# An antibody Fv on the tryptophan-rich face of a bacterial SH3 protein

The surface this antibody Fv covers is a patch of tryptophans and tyrosines, bordered by loops and a short helix that carry acidic side chains. It belongs to the ligand-binding protein SH3 from Enterobacterales. All structures and outcomes here are computed, and none is confirmed by experiment.

Target: MAWCKAVLSPASVTHDYTSAYPDPIAVSKGERVLISHCDLQWRGWVWVTLASGKSGWAPQQLFSALSSHEGLCREDYCAHELTVRTGETLTILNALNGWYYAQKADGERGWLPQECATLL

Starting design: VH: QVQLVQSGAEVKKPGASVKVSCRASGYTFIFYGISWVRQAPGQGLEWMGWIRTSRGNTDYSQKLQGRVTMTTDTSTNTVYMELRTLQSDDTAVYYCARTPGLSPKSFYSNYKGVWGQGTTVTVSS VL: DVVMTQSPLSLPVTLGQPASISCRSSQSVGYINGPIFLNWFQQGPGQSPRRLIYKASDRDSGVPDRFSGSGSGTDFTLKISRVEAEDVGVYYCMQLFKLPQTFGGGTKVEIK

In silico complex, binder last:
């Protein structure tokens, strides 16, 4: 299992990042989803389709296989990305697939590339 | 402006190696990958492989596996493509092109596709 | 490997008239209800390729709206609603769904 437990580390943003994902999916623990596995060039990511029909990318590690095309969500997940500016301080909550899950000073939580921040 | 600027033309003999550079500017280098594509005279486009600049990991076309190496220098925002054991059918224009590099989610972002100007490599005996 | 087949190979067109280029993939290049990993490029004489279309139908920034892409599954089309002189060149489709990434053979558009 590659899903890291919360570290609660402060970090400083070193590069501006603008969210690239305008309509992120959210998946609840225990939710059954359809899974399409990615080609090796995008290892660690899966395409997920919810019962509502909404679809999106998610880290493969968050799902237990129920079959070749269906998975069970192991932990709550929201694909929302943060928009951040250099010099901002964040609290890092988790890390996965080269991304941090972090909290801004205003309480907003979301993902950003690990390349954008340095742990303090 | 987002730009990719490649090194100049090269003339090589069979069996030699060539190393082509691709220098990026106008964007955050480590957020994107660089693909290499070549075009033999009068022919179509052939994908050679790509490199994710932040971590240096690569995927190469099976045809070129073992002969091609792509590397990055983040201090100069430059990607290098080296092709070894050159033969005459390696004569081509070699292009670098910017691609998504962090995750497949980048397909939702409206980023500009940018290509280098090309580098002519001639392999002649 | 995913084989990309373009037709026609050569397309002479009268200025101001529409042009249509077909691209067929040997397998699906996208997810059901998801993004289609299909790009279109234009290469003018003596120039680098320029991306026109990504995700089968989205225009790159700076690409005129006379260019449009459509299709799904394995069948894709690039249309130019009114051909202009600067539209001459070779057009390529490309899939980036599976490695190796592959291009179609090209369609040469020229003014007759």
């Amino acid at each position: 299992m590659a899903w890291c437990k919360a570290v609660l580390s402060p970090a400083s943003v070193t590069h501006d990042y603008t969210s690239a994902y305008p309509d992120p999916i959210a998946v609840s623990k225990g939710e059954r989803v359809l899974i399409s596995h990615c080609d090796l060039q995008w290892r660690g990511w899966v395409w997920v389709t919810l019962a509502s029909g909404k679809s999106g990318w998610a880290p493969q590690q968050l799902f237990s296989a129920l079959s070749s095309h269906e998975g069970l969500c192991r932990e709550d997940y929201c694909a929302h990305e943060l928009t951040v500016r250099t010099g901002e301080t964040l609290t890092i909550l988790n890390a996965l697939n080269g991304w941090y899950y972090a909290q801004k000073a205003d309480g907003e939580r979301g993902w950003l590339p690990q390349e954008c921040a340095t742990l303090l | 402006q987002v730009q990719l600027v490649q090194s100049g033309a090269e003339v090589k003999k069979p069996g030699a190696s060539v190393k082509v550079s691709c220098r990026a500017s106008g964007y955050t280098f480590i957020f994107y990958g660089i693909s290499w594509v070549r075009q033999a005279p009068g022919q179509g486009l052939e994908w050679m492989g790509w490199i994710r600049t932040s971590r240096g990991n690569t995927d190469y076309s099976q045809k070129l596996q073992g002969r091609v190496t792509m590397t990055t220098d983040t201090s100069t925002n430059t990607v290098y493509m080296e092709l070894r054991t050159l033969q005459s059918d390696d004569t081509a224009v070699y292009y670098c092109a910017r691609t998504p590099g962090l995750s497949p989610k980048s397909f939702y972002s409206n980023y500009k596709g940018v290509w280098g100007q090309g580098t002519t490599v001639t392999v002649s005996s | 490997d995913v084989v990309m087949t373009q037709s026609p190979l050569s397309l002479p067109v009268t200025l101001g008239q529409p042009a249509s280029i077909s691209c067929r993939s040997s397998q699906s290049v996208g997810y059901i209800n998801g993004p289609i990993f299909l790009n279109w490029f234009q290469q003018g004489p003596g120039q680098s390729p320029r991306r026109l279309i990504y995700k089968a139908s989205d225009r790159d920034s700076g690409v005129p709206d006379r260019f449009s892409g459509s299709g799904s599954g394995t069948d894709f089309t690039l249309k130019i609603s009114r051909v202009e002189a600067e539209d001459v060149g070779v057009y390529y489709c490309m899939q980036l769904f599976k490695l190796p990434q592959t291009f179609g053979g090209g369609t040469k558009v020229e003014i007759k």

The prefixes H: and L: mark the binder's heavy and light chains, numbered sequentially rather than by an antibody scheme; unprefixed residues are the target's. Each variant is built on and compared with the incumbent, the best design so far.

## The Tyr17 edge and the tryptophan patch

The first variant, H:Phe31→Arg, replaces a CDR-H1 ring that lies against Tyr17 and Cys116. The predicted effect on binding is strongly unfavorable. The arginine only grazes Tyr17 and Thr18, and contacts with Trp42, Trp45 and Gln41 disappear elsewhere. A long, charged side chain probably suits this largely nonpolar spot poorly.

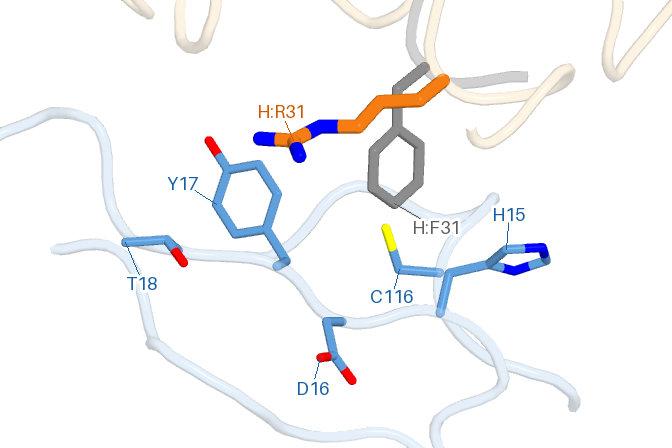
H:Phe31→Arg beside Tyr17, Thr18 and Cys116, with the old side chain gray, the new one orange and target residues blue. The close-ups each come from a single predicted structure, whose polar contacts are dashed; the discussion ignores those that don't recur across predictions.

The next variant combines H:Pro100→Gln, L:Phe37→His and L:Phe97→Leu. The proline skims Trp42, L:Phe37 rests on Trp57, and the backbone of L:Phe97 hydrogen-bonds to Gln41. With these in the binder, predicted affinity falls. The glutamine packs against Trp42, but the histidine finds no steady partner and the bond to Gln41 is gone. Either loss could contribute, as could a loop loosened by removing proline.

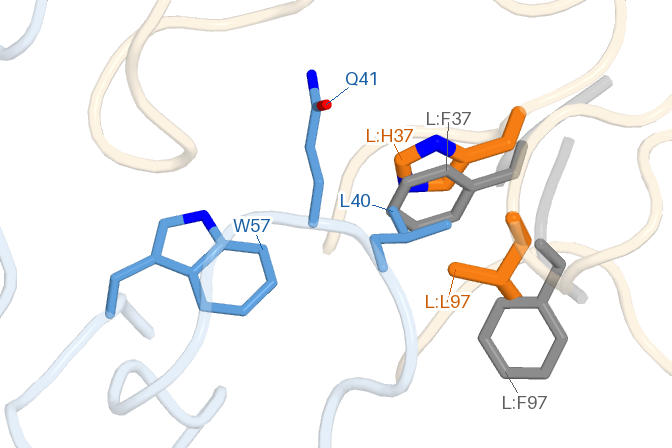
L:Phe97→Leu and L:Phe37→His, with Leu40, Gln41 and Trp57.

H:Trp50→Tyr, H:Pro104→Leu and H:Tyr108→Leu alter three rings. H:Trp50 covers Gln41 and Trp42, H:Pro104 nestles among Trp42, Trp45 and Trp57, and H:Tyr108 meets Tyr21 and Trp57. The computed result is weaker binding. H:Tyr50 makes no lasting contact, H:Leu104 misses Trp45, and H:Leu108 only brushes Trp57. Ring-against-ring packing seems valuable here, though the cost cannot be divided among the mutations.

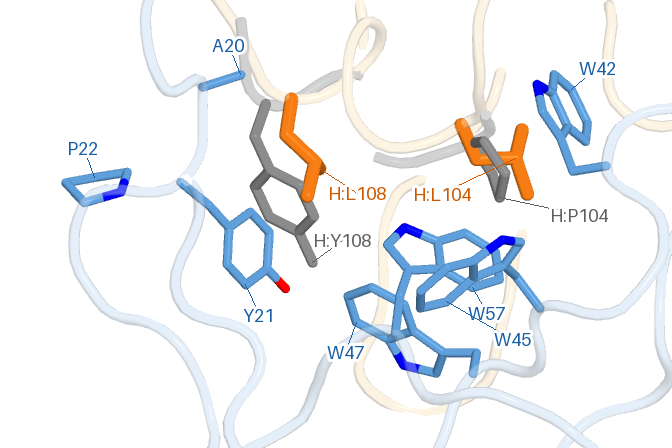
H:Pro104→Leu and H:Tyr108→Leu, with Tyr21, Trp42, Trp45 and Trp57.

Another variant joins H:Gly101→Leu, H:Tyr108→Ile, L:Pro35→Tyr and L:Leu96→Pro. The original residues respectively graze Trp42, pack against Tyr21 and Trp57, lean on Trp47, and bond through the backbone to Gln41. After these mutations, expected affinity is far lower. The complex cannot be modelled with confidence, so contacts offer no explanation. Exchanging glycine and proline may distort the loops.

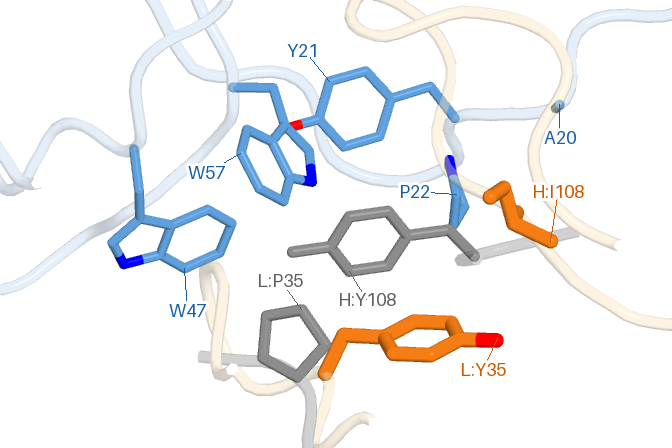
H:Tyr108→Ile and L:Pro35→Tyr laid onto the incumbent's pose, with Tyr21, Trp47 and Trp57.

## Around Glu81 and Glu115

H:Ser54→Gly, H:Lys105→Arg, L:Leu96→Met and L:Leu99→Ser come together. H:Ser54 hydrogen-bonds to Glu115, while H:Lys105 lies along Tyr21, Trp45, Trp57 and Trp99 and forms a salt bridge with Glu81. The leucines make backbone bonds, L:Leu96 to Gln41 and L:Leu99 to Asp39. The prediction for binding is favorable, and this variant becomes the incumbent.

H:Arg105 keeps the salt bridge and most of the aromatic packing, adding hydrogen bonds to Tyr77 and the Ala79 backbone. The other new residues hardly reach the target, and H:Arg52 takes over from H:Arg55 as the salt-bridge partner of Glu115, also bonding to the Gly98 backbone. Arginine's flat, donor-rich tip plausibly suits the Glu81 pocket, but no single mutation can be credited.

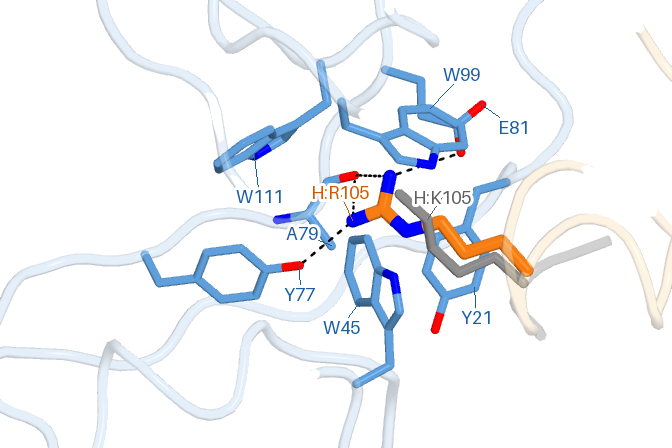
H:Lys105→Arg, with Tyr21, Trp45, Tyr77, Ala79 and Glu81.

H:Gly54→Met, H:Ser109→Arg and L:Ser99→Asn enlarge residues that only skim Glu115, Ala20 and Asp39, respectively. When they enter the binder, modelled affinity falls sharply. Each gains contact: the methionine packs on Glu115, the arginine bonds to Tyr17, and the asparagine bonds to Gln41. However, H:Arg52 loses both Gly98 and its salt bridge to Glu115. The new contacts may be displacing more valuable ones.

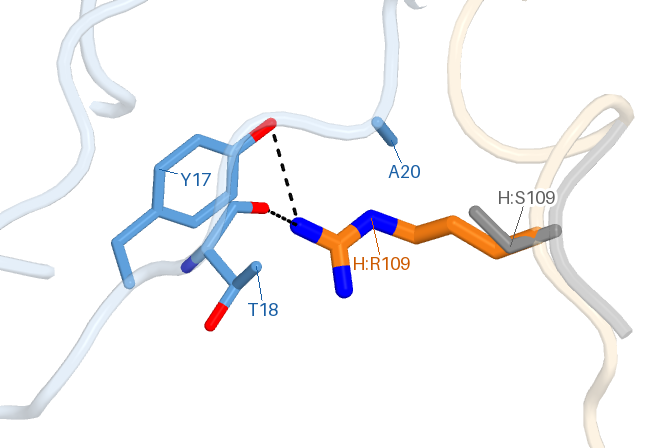
H:Ser109→Arg, with Tyr17, Thr18 and Ala20.

The following variant carries H:Arg52→Asn, H:Gly54→Ser, L:Tyr31→Glu and L:Gln101→Met. In the incumbent, H:Arg52 holds Gly98 and Glu115, H:Gly54 brushes Glu115, L:Tyr31 packs against Ser36, Trp47 and Trp57, and L:Gln101 bonds to Gln41. Much weaker binding is computed. The serine regains its bond to Glu115, but the asparagine has no steady contact, the glutamate keeps only Ser36, and the methionine trades the Gln41 bond for packing on Leu40. Lost polar bonds and lost aromatic cover are both plausible causes.

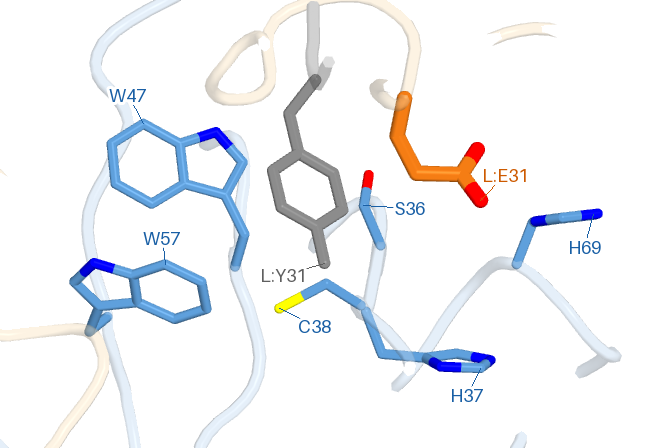
L:Tyr31→Glu, with Ser36, Trp47 and Trp57.

## The Asp39–Gln41 loop and the heavy-chain rim

H:Ile30→Val, H:Phe31→Leu and L:Gln101→Arg act on separate edges. H:Ile30 touches His15 and Glu115, H:Phe31 lies on Tyr17 and Cys116, and L:Gln101 bonds to Gln41. After the change, predicted affinity is higher, and all three mutations carry forward.

The valine keeps the isoleucine's partners, while the leucine touches its neighbors only lightly. L:Arg101 retains the Gln41 bond and adds a salt bridge to Asp39. That charge pairing is an attractive explanation, though it is not isolated. H:31 evidently can do without a ring in this combination.

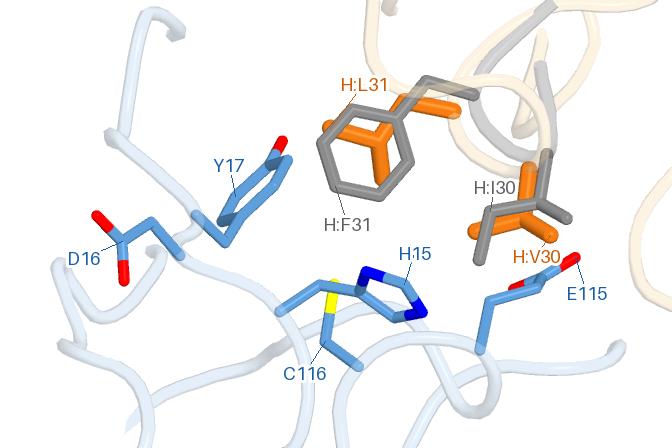
H:Phe31→Leu and H:Ile30→Val, with His15, Tyr17, Glu115 and Cys116.

Next come H:Arg52→Asn, L:Phe37→Gly and L:Arg101→Leu. H:Arg52 now bonds to the Asn97 and Gly98 backbones as well as pairing with Glu115; L:Phe37 rests on Trp57, and L:Arg101 holds Asp39 and Gln41. The computed verdict is strongly unfavorable. The asparagine and leucine barely reach the target, and the glycine has no steady contact. H:Arg55 picks up Glu115 and Gly98, but apparently cannot offset the combined losses.

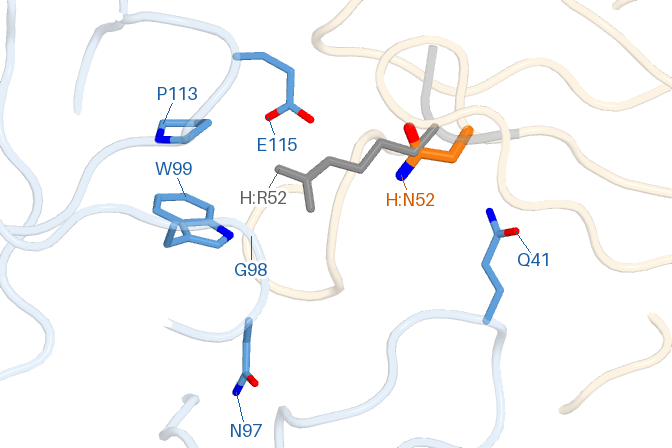
H:Arg52→Asn, with Gln41, Asn97, Gly98 and Glu115.

H:Asp59→Thr changes a single CDR-H2 residue that packs against Gln41. With it in place, predicted affinity rises, making this the new incumbent. The threonine contacts Leu40 as well as Gln41, and L:Ser99 gains a hydrogen bond to Asp39. Its methyl group probably suits Leu40, and removing a negative charge near the loop bearing Asp39 may also help.

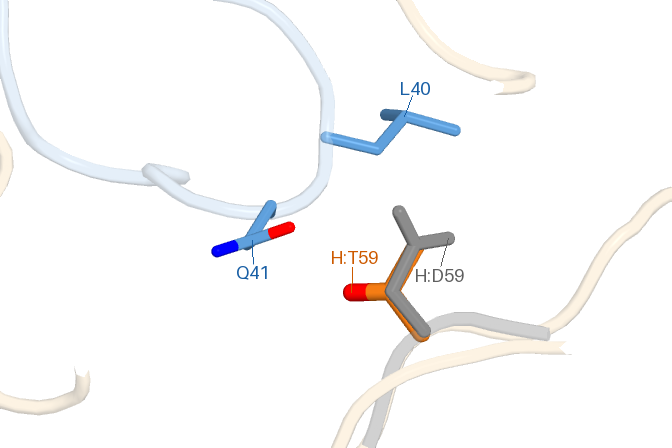
H:Asp59→Thr, with Leu40 and Gln41.

L:Ile32→Tyr alters a CDR-L1 residue whose backbone hydrogen-bonds to Trp47. Computed binding is essentially unaltered, and the incumbent stays. The tyrosine makes the same bond, which suggests that this position contributes mainly through its backbone.

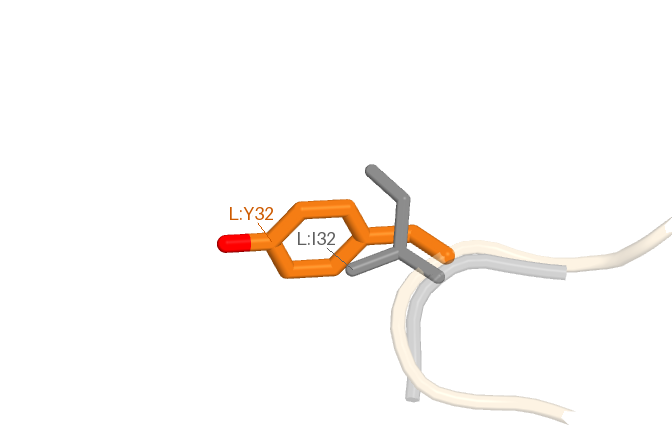
L:Ile32→Tyr, with no target residue close enough to be drawn.

## The Asn97–Trp99 turn

H:Arg52→Asn now appears alone, replacing the side chain that links the Asn97 and Gly98 backbones to Glu115. Afterwards, expected affinity is far lower. The asparagine makes no steady contact, and although H:Arg55 bonds to Gly98, it lets go of Gln114. Asparagine presumably lacks the reach and charge to span this site. The mutation may well account for much of the loss in both earlier variants containing it.

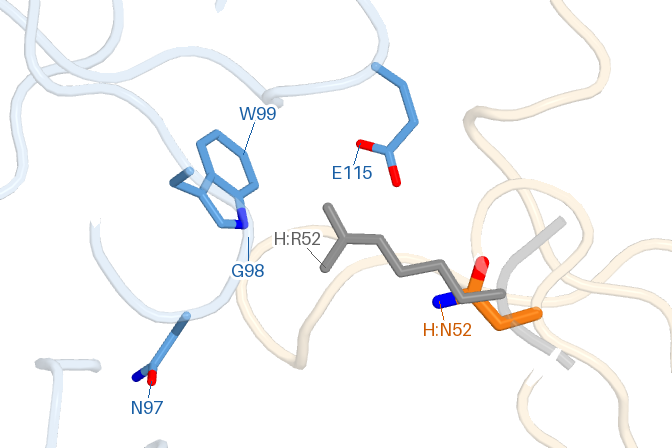
H:Arg52→Asn, with Asn97, Gly98, Trp99 and Glu115.

A broader variant combines H:Thr28→Asp, H:Arg52→Tyr, H:Gly101→His and H:Leu102→Ile. H:Thr28 packs against His15, H:Arg52 spans the turn and Glu115, and H:Gly101 grazes Trp42. H:Leu102 packs on Trp99 and Pro113, with a backbone bond to Trp99. The predicted effect is strongly unfavorable.

The aspartate bonds to His15 and the tyrosine to Glu115, but the tyrosine supplies neither a salt bridge nor bonds to the turn. The histidine makes only glancing contacts, and the isoleucine leaves Trp99 and Pro113. A neutral donor may be a poor substitute at H:52, although the disturbed CDR-H3 could matter as much.

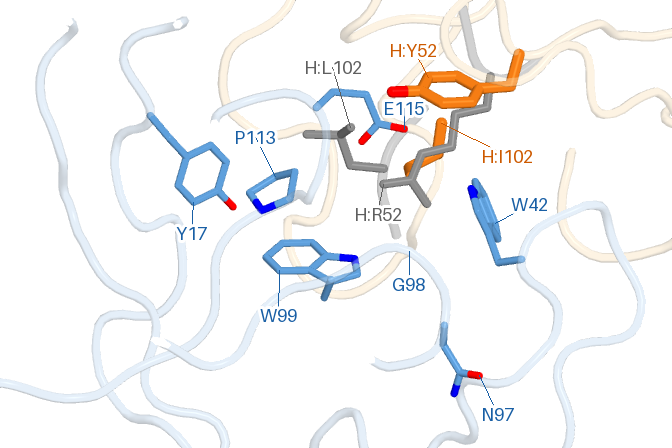
H:Arg52→Tyr and H:Leu102→Ile, with Asn97, Gly98, Trp99, Pro113 and Glu115.

## Trp57 and its neighbors

L:Phe37→Val shrinks a side chain that rests on Trp57. With valine in the binder, modelled affinity roughly holds, and the incumbent is retained. The valine has no steady target contact, so the ring's packing appears dispensable. The earlier losses with histidine or glycine here may therefore owe more to their companion mutations.

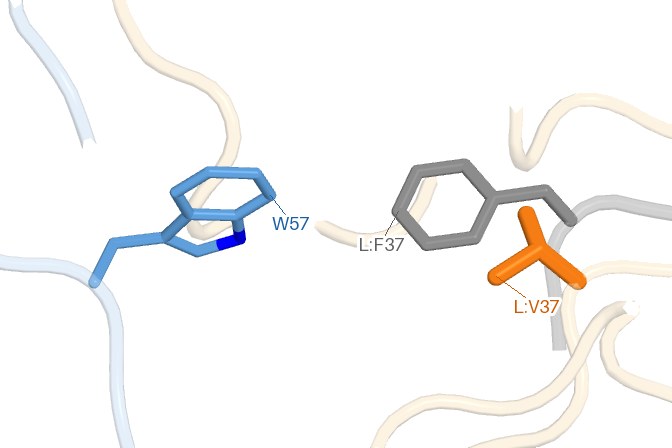
L:Phe37→Val, with Trp57.

H:Arg105→Asp reverses the charge of a residue that packs against Tyr21, Trp45 and Trp57, bonds to Tyr77 and pairs with Glu81. The calculation gives weaker binding. The aspartate still touches Tyr21 and hydrogen-bonds to Trp57, but loses Trp45 and Tyr77 and sits close to the like charge of Glu81. Repulsion and shorter reach are the likely reasons.

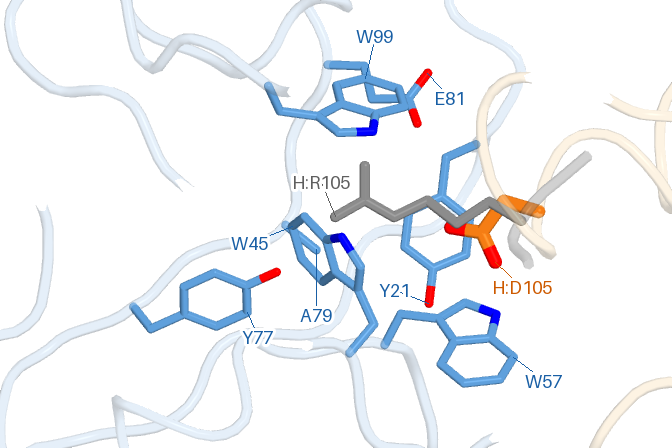
H:Arg105→Asp, with Tyr21, Trp45, Trp57, Tyr77 and Glu81.

## The whole interface

The best design is the incumbent established by H:Asp59→Thr. It also carries H:Ile30→Val, H:Phe31→Leu, H:Ser54→Gly, H:Lys105→Arg, L:Leu96→Met, L:Leu99→Ser and L:Gln101→Arg. It is predicted to bind far better than the starting design, with a confidently modelled interface.

Final design: VH: QVQLVQSGAEVKKPGASVKVSCRASGYTFVLYGISWVRQAPGQGLEWMGWIRTGRGNTTYSQKLQGRVTMTTDTSTNTVYMELRTLQSDDTAVYYCARTPGLSPRSFYSNYKGVWGQGTTVTVSS VL: DVVMTQSPLSLPVTLGQPASISCRSSQSVGYINGPIFLNWFQQGPGQSPRRLIYKASDRDSGVPDRFSGSGSGTDFTLKISRVEAEDVGVYYCMQMFKSPRTFGGGTKVEIK

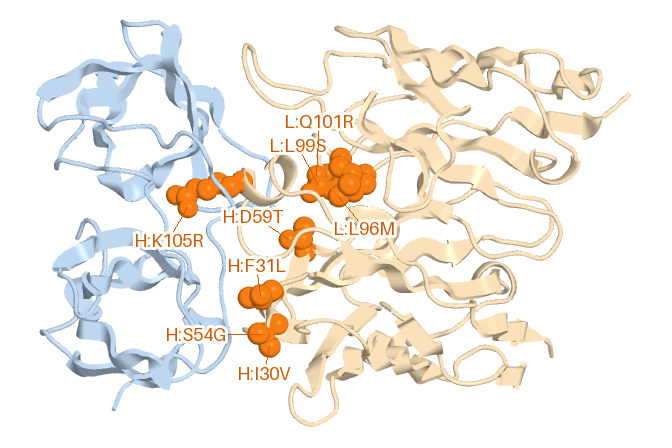
The final complex, with the target pale blue, the binder pale orange and side chains that differ from the start as orange spheres.

The predictions favor arginines facing the target's acidic rim: H:Arg52 at Glu115 and the Asn97–Gly98 backbone, H:Arg105 at Glu81, and L:Arg101 at Asp39. The first two are supported by single mutations, the last only by combinations. Beside Leu40, neutral threonine at H:59 is preferred to aspartate.

Over the aromatic center, they favor keeping H:Trp50, H:Leu102, H:Pro104, H:Tyr108 and L:Tyr31, though these are tested only in groups. H:31 appears to suit a nonpolar side chain, while L:32 tolerates tyrosine and L:37 valine.

They disfavor a short, neutral residue at H:52, negative charge at H:105 and arginine at H:31. More tentatively, they warn against bulk at H:54 and H:101, and against new contacts that come at the expense of H:Arg52's hold on the target.